The target is bacterial holo-[acyl-carrier-protein] synthase.

Target sequence: MNVSQPDSRLVLTGLDIVDLTRFRGALQRHPRLRERLFSSEELAYADGRRDPVVHLAARFAAKEAVGKLLGTGVTSWKDICVESRGGAPSVRLLGRAAQRADTLRLGPVALSLSHTATIAMAGAVALILDSKESWEAV

Starting binder sequence: MLERLQRALKEAMEELLRRVPDLSAEDFKRALANAKIRPVDEDENDPNPLRVLIVFNYGGEKYELEGIEKDGKVDFTLSKVN

Structure prediction before any mutation:
Amino acid sequence: MNVSQPDSRLVLTGLDIVDLTRFRGALQRHPRLRERLFSSEELAYADGRRDPVVHLAARFAAKEAVGKLLGTGVTSWKDICVESRGGAPSVRLLGRAAQRADTLRLGPVALSLSHTATIAMAGAVALILDSKESWEAV
Amino acid sequence: MLERLQRALKEAMEELLRRVPDLSAEDFKRALANAKIRPVDEDENDPNPLRVLIVFNYGGEKYELEGIEKDGKVDFTLSKVN
């Protein structure tokens, strides 16, 4: 019954990394880029921090990581929204990303974010809820 | 279980950064392209270990960072592959 250790075939991952200097430069050169890449909620969170660019870079890396996890890449940046309430970050999927997750029978997507002085990094992990009955219900 | 996987992944990423702090963003990206998390076979004394594996290139050599999560702690081994 209880499988507390998932089979690796039932775990999807995606990982990505962003150069902070290059990302900071891109935001400076393209003032509308922030609003194109990030939801208002993501912007509000980052702008409440001492260095918003680090947090935005981490969220950009997170979107890329989730796109890899889904196997589609990022189809729309705002279809992958990072939520940061109460500790560990999590992911809310919308639109085509949510449709892809439903097709995969994917459970919640969990994120791990980290950074150095020069790099922001994100890892995404999720479990496939695999059964014959689940396939028919989707 | 998902929280456990999430924590193990985070520790592996941070450990990689600690062990090879001068790795370029491009090298990190290549290293992370092949990262895997999977269960390790059950040990009678530890029924639920997790394994995180990151394979990467550094200094012209191929390396493997392996993390074994046990009781909320991850033990890492860095080794040369080939």

All structures and binding outcomes here are computed predictions, with no experiment behind them.

## Step 1: Position 37

Per the model, with leucine in place of the binder's Ile37, binding moves downward relative to the starting design, our first template. Ile37 rests against target Thr13, whereas leucine only grazes it and target Ser8 and Val11. Binder Met1, Arg38 and Pro39 also lose contacts, so isoleucine's branching may help seat this region.

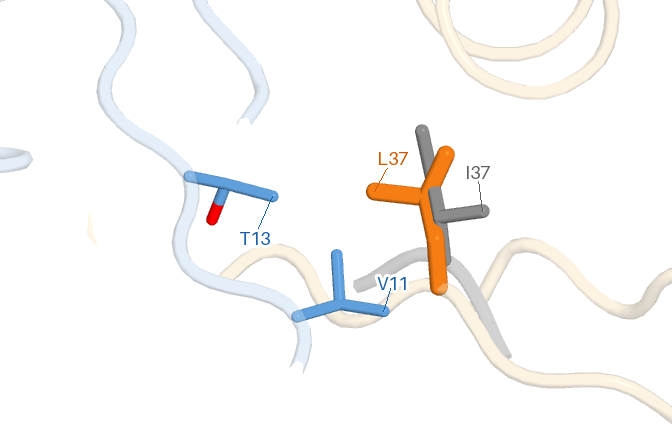
Leucine (orange) in place of Ile37 (gray), with target Val11 and Thr13 (blue). These views use one predicted model apiece and draw its polar contacts as dashes; the discussion ignores those that don't recur across predictions.

## Step 2: Positions 10, 29 and 32

Modeling suggests that, with arginine in place of both Lys10 and Lys29 and phenylalanine in place of Leu32, the binder loses affinity. In the template, these positions respectively engage the target's Leu113 backbone, Asp16, and Leu15 with Met121. The variant has no reliable pose to show which mutation matters.

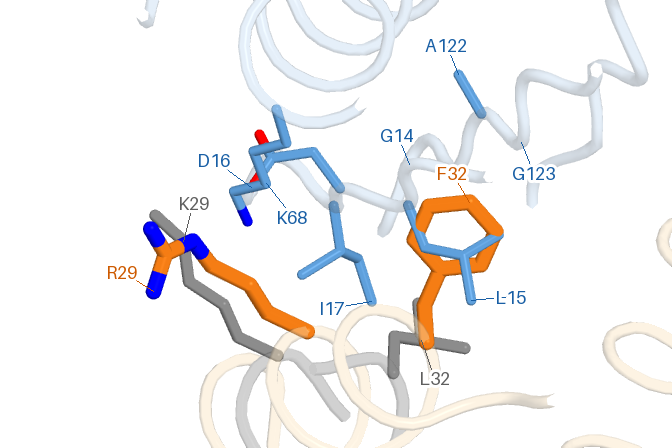
Phenylalanine in place of Leu32 and arginine in place of Lys29, overlaid on the template's pose near target Leu15, Asp16 and Ile17.

## Step 3: Positions 6 and 32

With glutamate in place of Gln6 and arginine in place of Leu32, the binder's predicted hold is far weaker. Gln6 hydrogen-bonds to the target's Leu111 backbone, and Leu32 covers hydrophobic surface. The new charges may be costly there, but the variant cannot be placed with confidence.

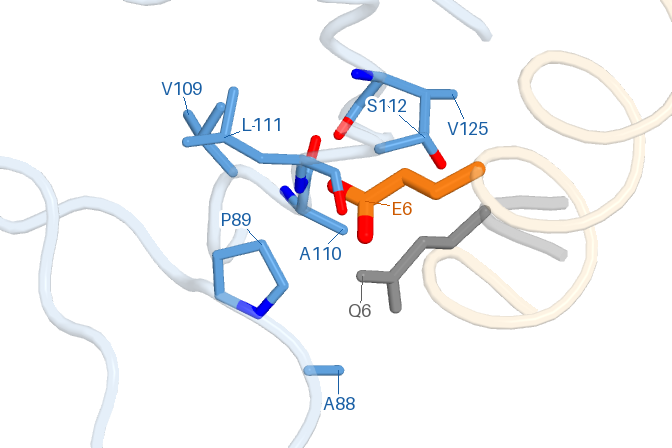
Glutamate in place of Gln6, overlaid on the template's pose near target Ala110, Leu111 and Ser112.

## Step 4: Positions 35 and 38

The modeled complex suggests that methionine in place of Ala35, with threonine in place of Arg38, loosens binding. The original residues lie against target Leu15 and Ser8, respectively. Where their replacements sit is uncertain, leaving the loss unexplained.

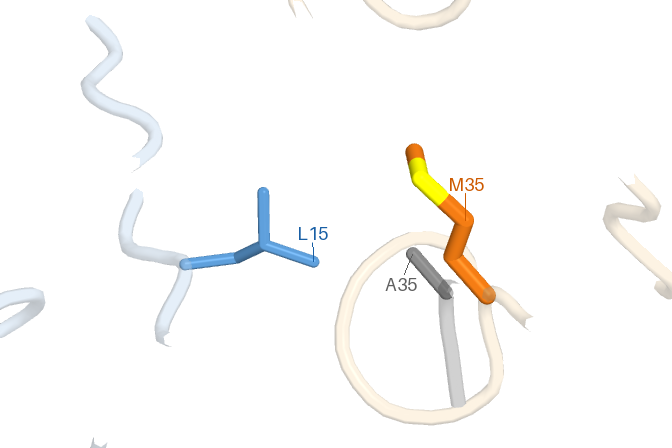
Methionine in place of Ala35, with target Leu15.

## Step 5: Positions 10 and 50

With glutamine in place of Lys10 and lysine in place of Leu50, computed binding declines. Glutamine keeps the contacts with target Ser112 and Leu113, and position 50 has no lasting partner either way. The cost may lie elsewhere, as binder Arg38 and Pro39 let go of target Ser8.

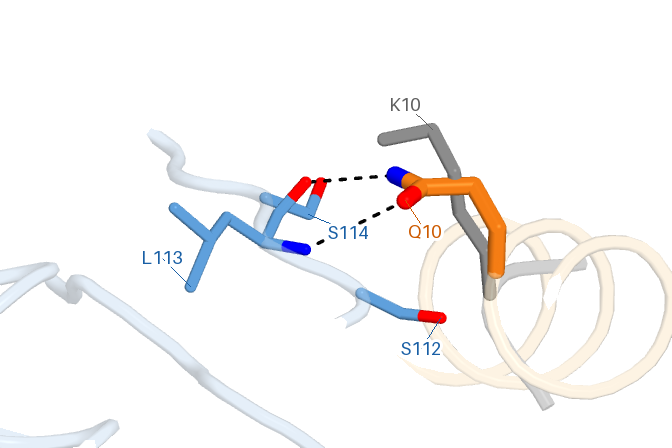
Glutamine in place of Lys10, with target Ser112, Leu113 and Ser114.

## Step 6: Positions 35 and 40

Modeling suggests that, with leucine in place of Ala35 and isoleucine in place of Val40, the binder gains affinity. Leucine, on the first strand, offers target Leu15 a larger hydrophobic partner, while position 40 stays off the interface. Binder Met13 and Leu17 also pick up target Gly123 and Ile119, respectively. Neither mutation can be credited alone, and both enter the template.

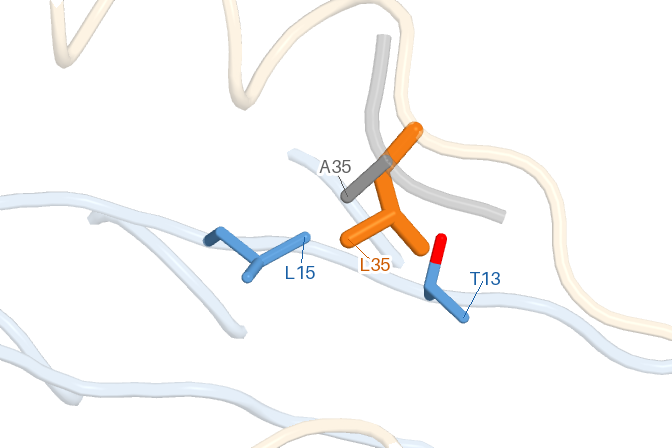
Leucine in place of Ala35, with target Thr13 and Leu15.

## Step 7: Positions 2, 29 and 35

With valine in place of Leu2, tryptophan in place of Lys29 and asparagine in place of Leu35, the predicted hold is much weaker. No dependable pose emerges. Shortening Leu2, which nestles among target Pro108, Ala110 and Val125, is one of several possible causes.

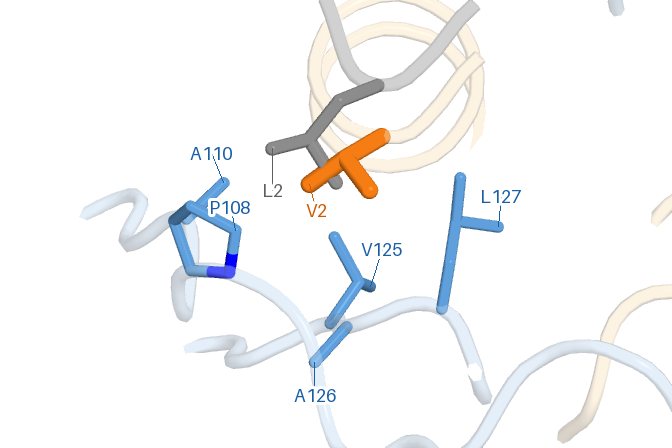
Valine in place of Leu2, with target Pro108, Ala110 and Val125.

## Step 8: Positions 9 and 14

The model suggests that tyrosine in place of Leu9, with asparagine in place of Glu14, greatly loosens binding. Leu9 lies against target Leu15, Gly123 and Ala124, and Glu14 hydrogen-bonds to target Ser114. Tyrosine may be too bulky or asparagine too short, though the pose is too uncertain to tell.

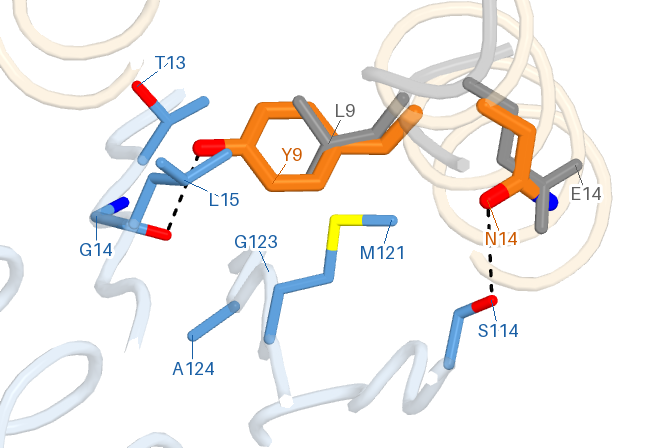
Tyrosine in place of Leu9 and asparagine in place of Glu14, with target Leu15, Ser114 and Gly123.

## Step 9: Positions 29 and 35

Per the model, with histidine in place of Lys29 and methionine in place of Leu35, binding drops sharply. Mostly neutral histidine would probably forfeit the salt bridge to target Asp16, and methionine changes the partner of target Leu15. Without a trustworthy pose, the cause stays open.

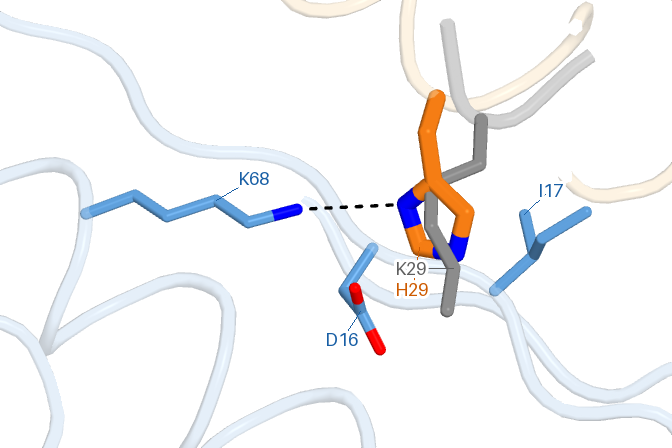
Histidine in place of Lys29, with target Asp16, Ile17 and Lys68.

## Step 10: Positions 6, 32 and 79

With leucine in place of Gln6, valine in place of Leu32 and lysine in place of Ser79, the binder loses considerable predicted affinity. Leucine still fits against target Leu111 and Ser112, but the hydrogen bonds to them vanish, plausibly a major cost. Valine keeps target Leu15, position 79 has no steady partner, and binder Met13 and Phe28 lose some packing.

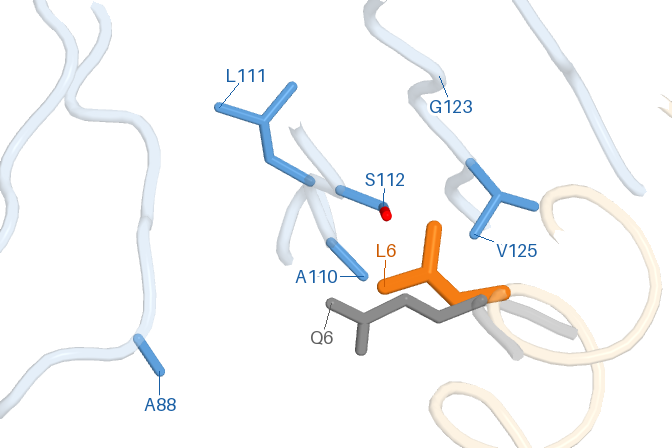
Leucine in place of Gln6, with target Ala110, Leu111, Ser112 and Val125.

## Step 11: Position 25

With tryptophan in place of Ala25, the modeled hold is far weaker. Alanine, on the second helix, merely brushes target Ile17, while tryptophan spreads over Ile17, Val18, Asp19 and Ile119. Yet binder Lys29 loses its salt bridge and Gln6 its backbone hydrogen bond to target Ser112, suggesting that the large ring disturbs the binder's seating.

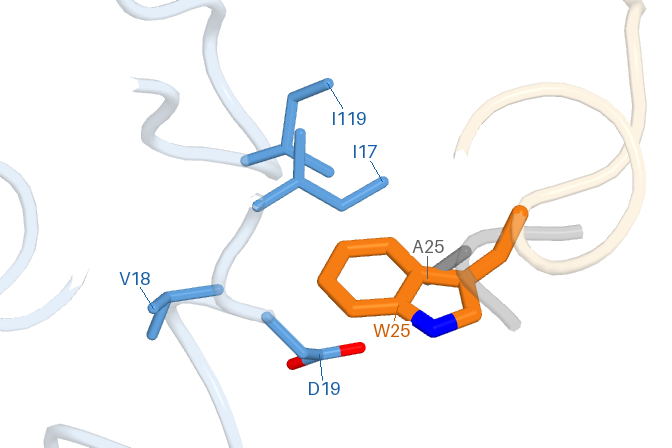
Tryptophan in place of Ala25, with target Ile17, Val18, Asp19 and Ile119.

## Step 12: Positions 28, 29 and 37

The modeled complex suggests that isoleucine in place of Phe28, tryptophan in place of Lys29 and methionine in place of Ile37 together loosen binding markedly. Position 28 loses target Ile119 and Met121, and a hydrogen bond replaces the salt bridge to target Asp16. Methionine's packing against target Val11 and Val125 apparently cannot compensate.

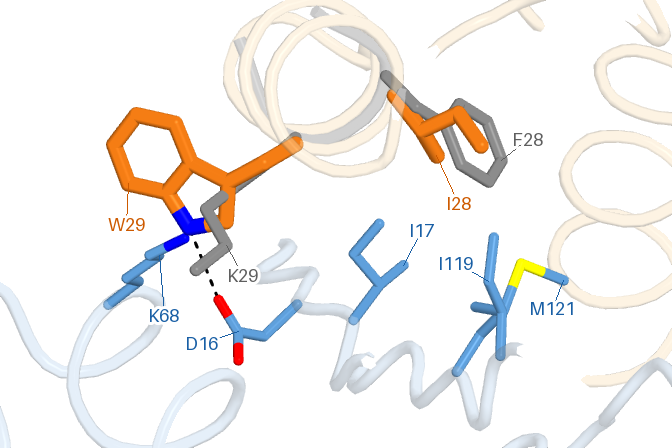
Tryptophan in place of Lys29 and isoleucine in place of Phe28, with target Asp16, Ile17, Ile119 and Met121.

## Step 13: Positions 13 and 37

With isoleucine in place of Met13 and proline in place of Ile37, computed binding falls steeply. Met13 stretches across target Leu15, Ala122 and Gly123. Isoleucine may lack that reach, and proline may distort the binder's strand, but no reliable pose supports either idea.

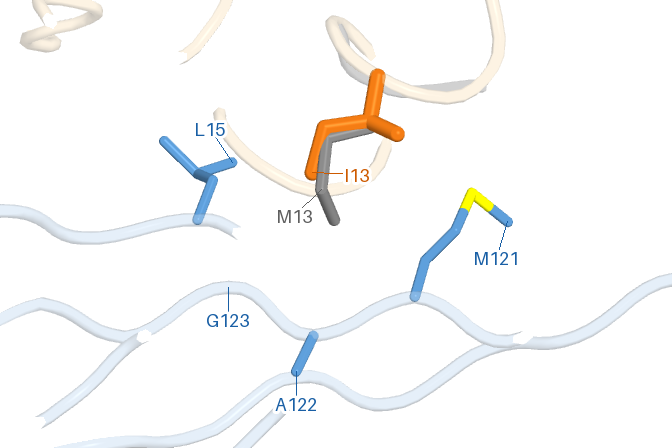
Isoleucine in place of Met13, with target Leu15, Met121, Ala122 and Gly123.

## Step 14: Positions 29, 35 and 46

Modeling suggests that, with asparagine in place of Lys29, aspartate in place of Leu35 and proline in place of Asp46, the binder gains affinity. Asparagine trades the salt bridge for hydrogen bonds to target Asp16 and the Ile17 backbone. The pose shifts, bringing binder Leu23 onto target Ile17 and binder Ala25 onto target Val18. Aspartate only skims target Thr13, and proline has no steady contact. All three join the template, their separate contributions unresolved here.

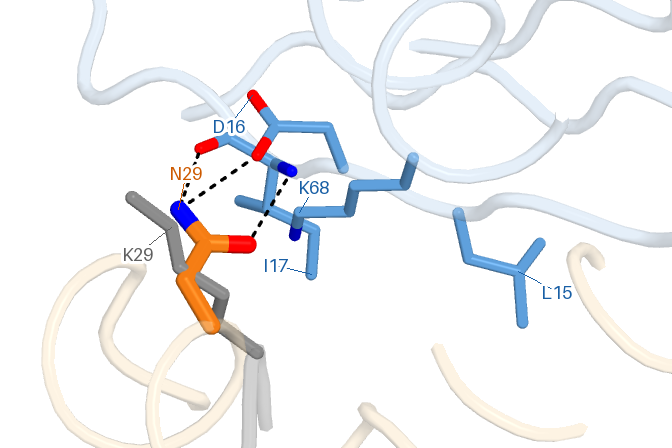
Asparagine in place of Lys29, with target Leu15, Asp16 and Ile17.

## Step 15: Position 1

With tyrosine in place of Met1, the predicted hold is weaker. Both side chains lean on target Leu127, so the contacts do not explain the difference.

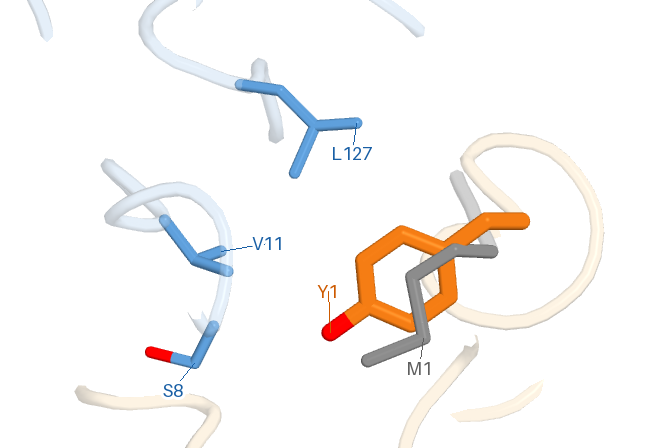
Tyrosine in place of Met1, with target Ser8, Val11 and Leu127.

## Step 16: Position 32

The modeled complex suggests that lysine in place of Leu32 tightens binding. In the shifted pose, neither residue at this loop position steadily touches the target. The benefit seems indirect, as binder Asp35 settles against target Thr13 and Gly14 and hydrogen-bonds to the latter's backbone. Lys32 joins the template.

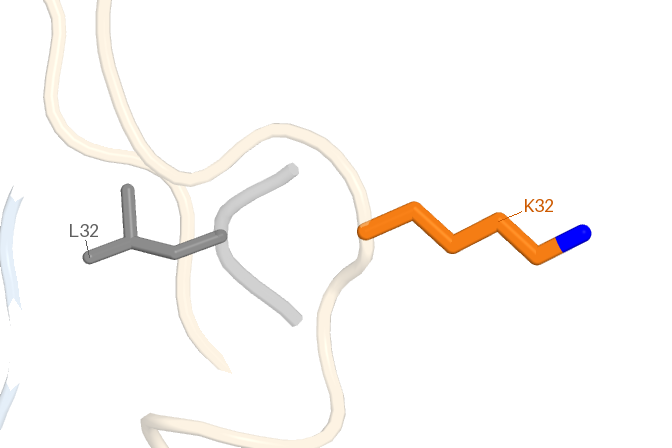
Lysine in place of Leu32, with the earlier binder overlaid on the variant's pose.

## Step 17: Position 29

Per the model, with lysine in place of Asn29, binding moves downward. The hydrogen bond to the target's Ile17 backbone disappears without the old salt bridge returning, and binder Leu9, Ala25 and Phe28 lose packing. A new salt bridge from binder Glu42 to target Arg9 seems insufficient. This reversal isolates asparagine's advantage over lysine in this template.

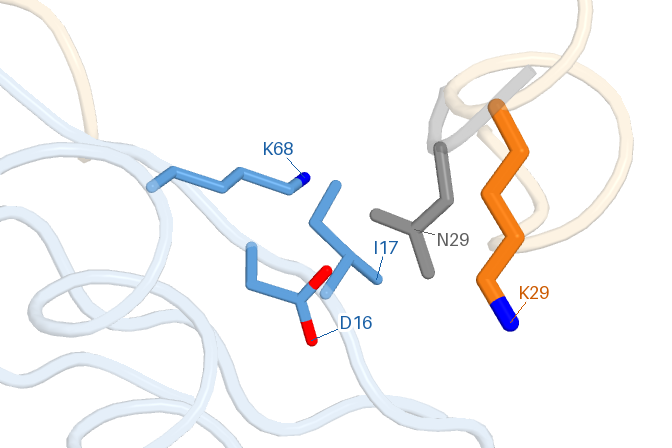
Lysine in place of Asn29, with target Asp16, Ile17 and Lys68.

## Step 18: Positions 6 and 18

Modeling suggests that, with arginine in place of Gln6 and lysine in place of Arg18, the binder retains about the same affinity. Arginine preserves the hydrogen bonding to target Ser112, which may explain the tolerance, and position 18 stays clear of the interface. The template is unchanged.

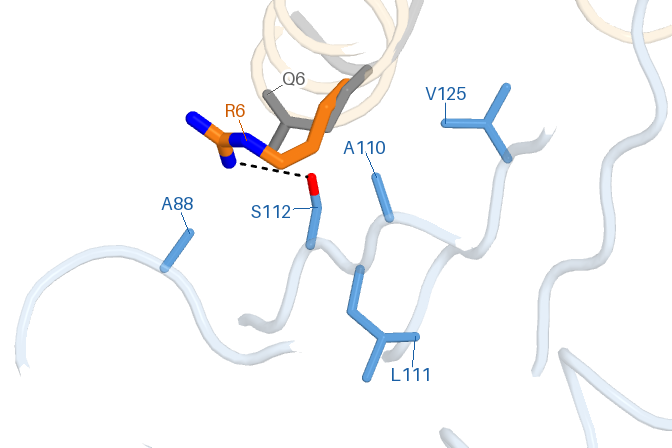
Arginine in place of Gln6, with target Ala110, Leu111 and Ser112.

## What the predictions favor

The best design comes from step 16 and is predicted to bind far better than the start. It carries asparagine in place of Lys29, lysine in place of Leu32, aspartate in place of Ala35, isoleucine in place of Val40 and proline in place of Asp46.

Final binder sequence: MLERLQRALKEAMEELLRRVPDLSAEDFNRAKANDKIRPIDEDENPPNPLRVLIVFNYGGEKYELEGIEKDGKVDFTLSKVN

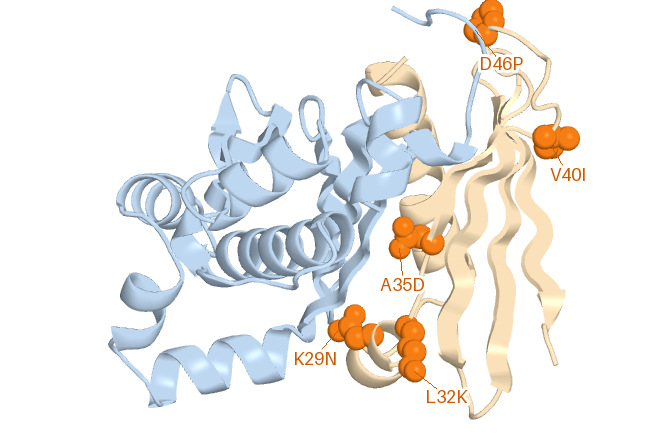
The final complex, with the target pale blue, the binder pale orange and side chains that differ from the start as orange spheres.

The predictions favor a hydrophobic helix face laid across the target's strands. Binder Leu2, Leu5, Leu9, Met13 and Leu17 cover a surface that includes target Val11, Leu15, Met121 and Val125. Alongside, binder position 6 suits a hydrogen-bonding glutamine or arginine facing target Ser112, and binder Glu14 bonds to target Ser114.

On the binder's second helix, the favored arrangement is a small residue at 25, phenylalanine at 28 against target Ile17 and Met121, and asparagine at 29 reaching the Ile17 backbone. Binder Glu26 adds a salt bridge to target Arg22. On the binder's first strand, Ile37 rests on target Thr13, while Asp35, apparently helped by Lys32, hydrogen-bonds along target Thr13 to Leu15.

The single mutations argue against tryptophan at binder position 25, leucine at 37, tyrosine at 1 and, once the pose has shifted, lysine at 29. More tentatively, the combined ones discourage removing the hydrogen bonding at position 6 or reshaping Leu2, Leu9, Met13 or Phe28.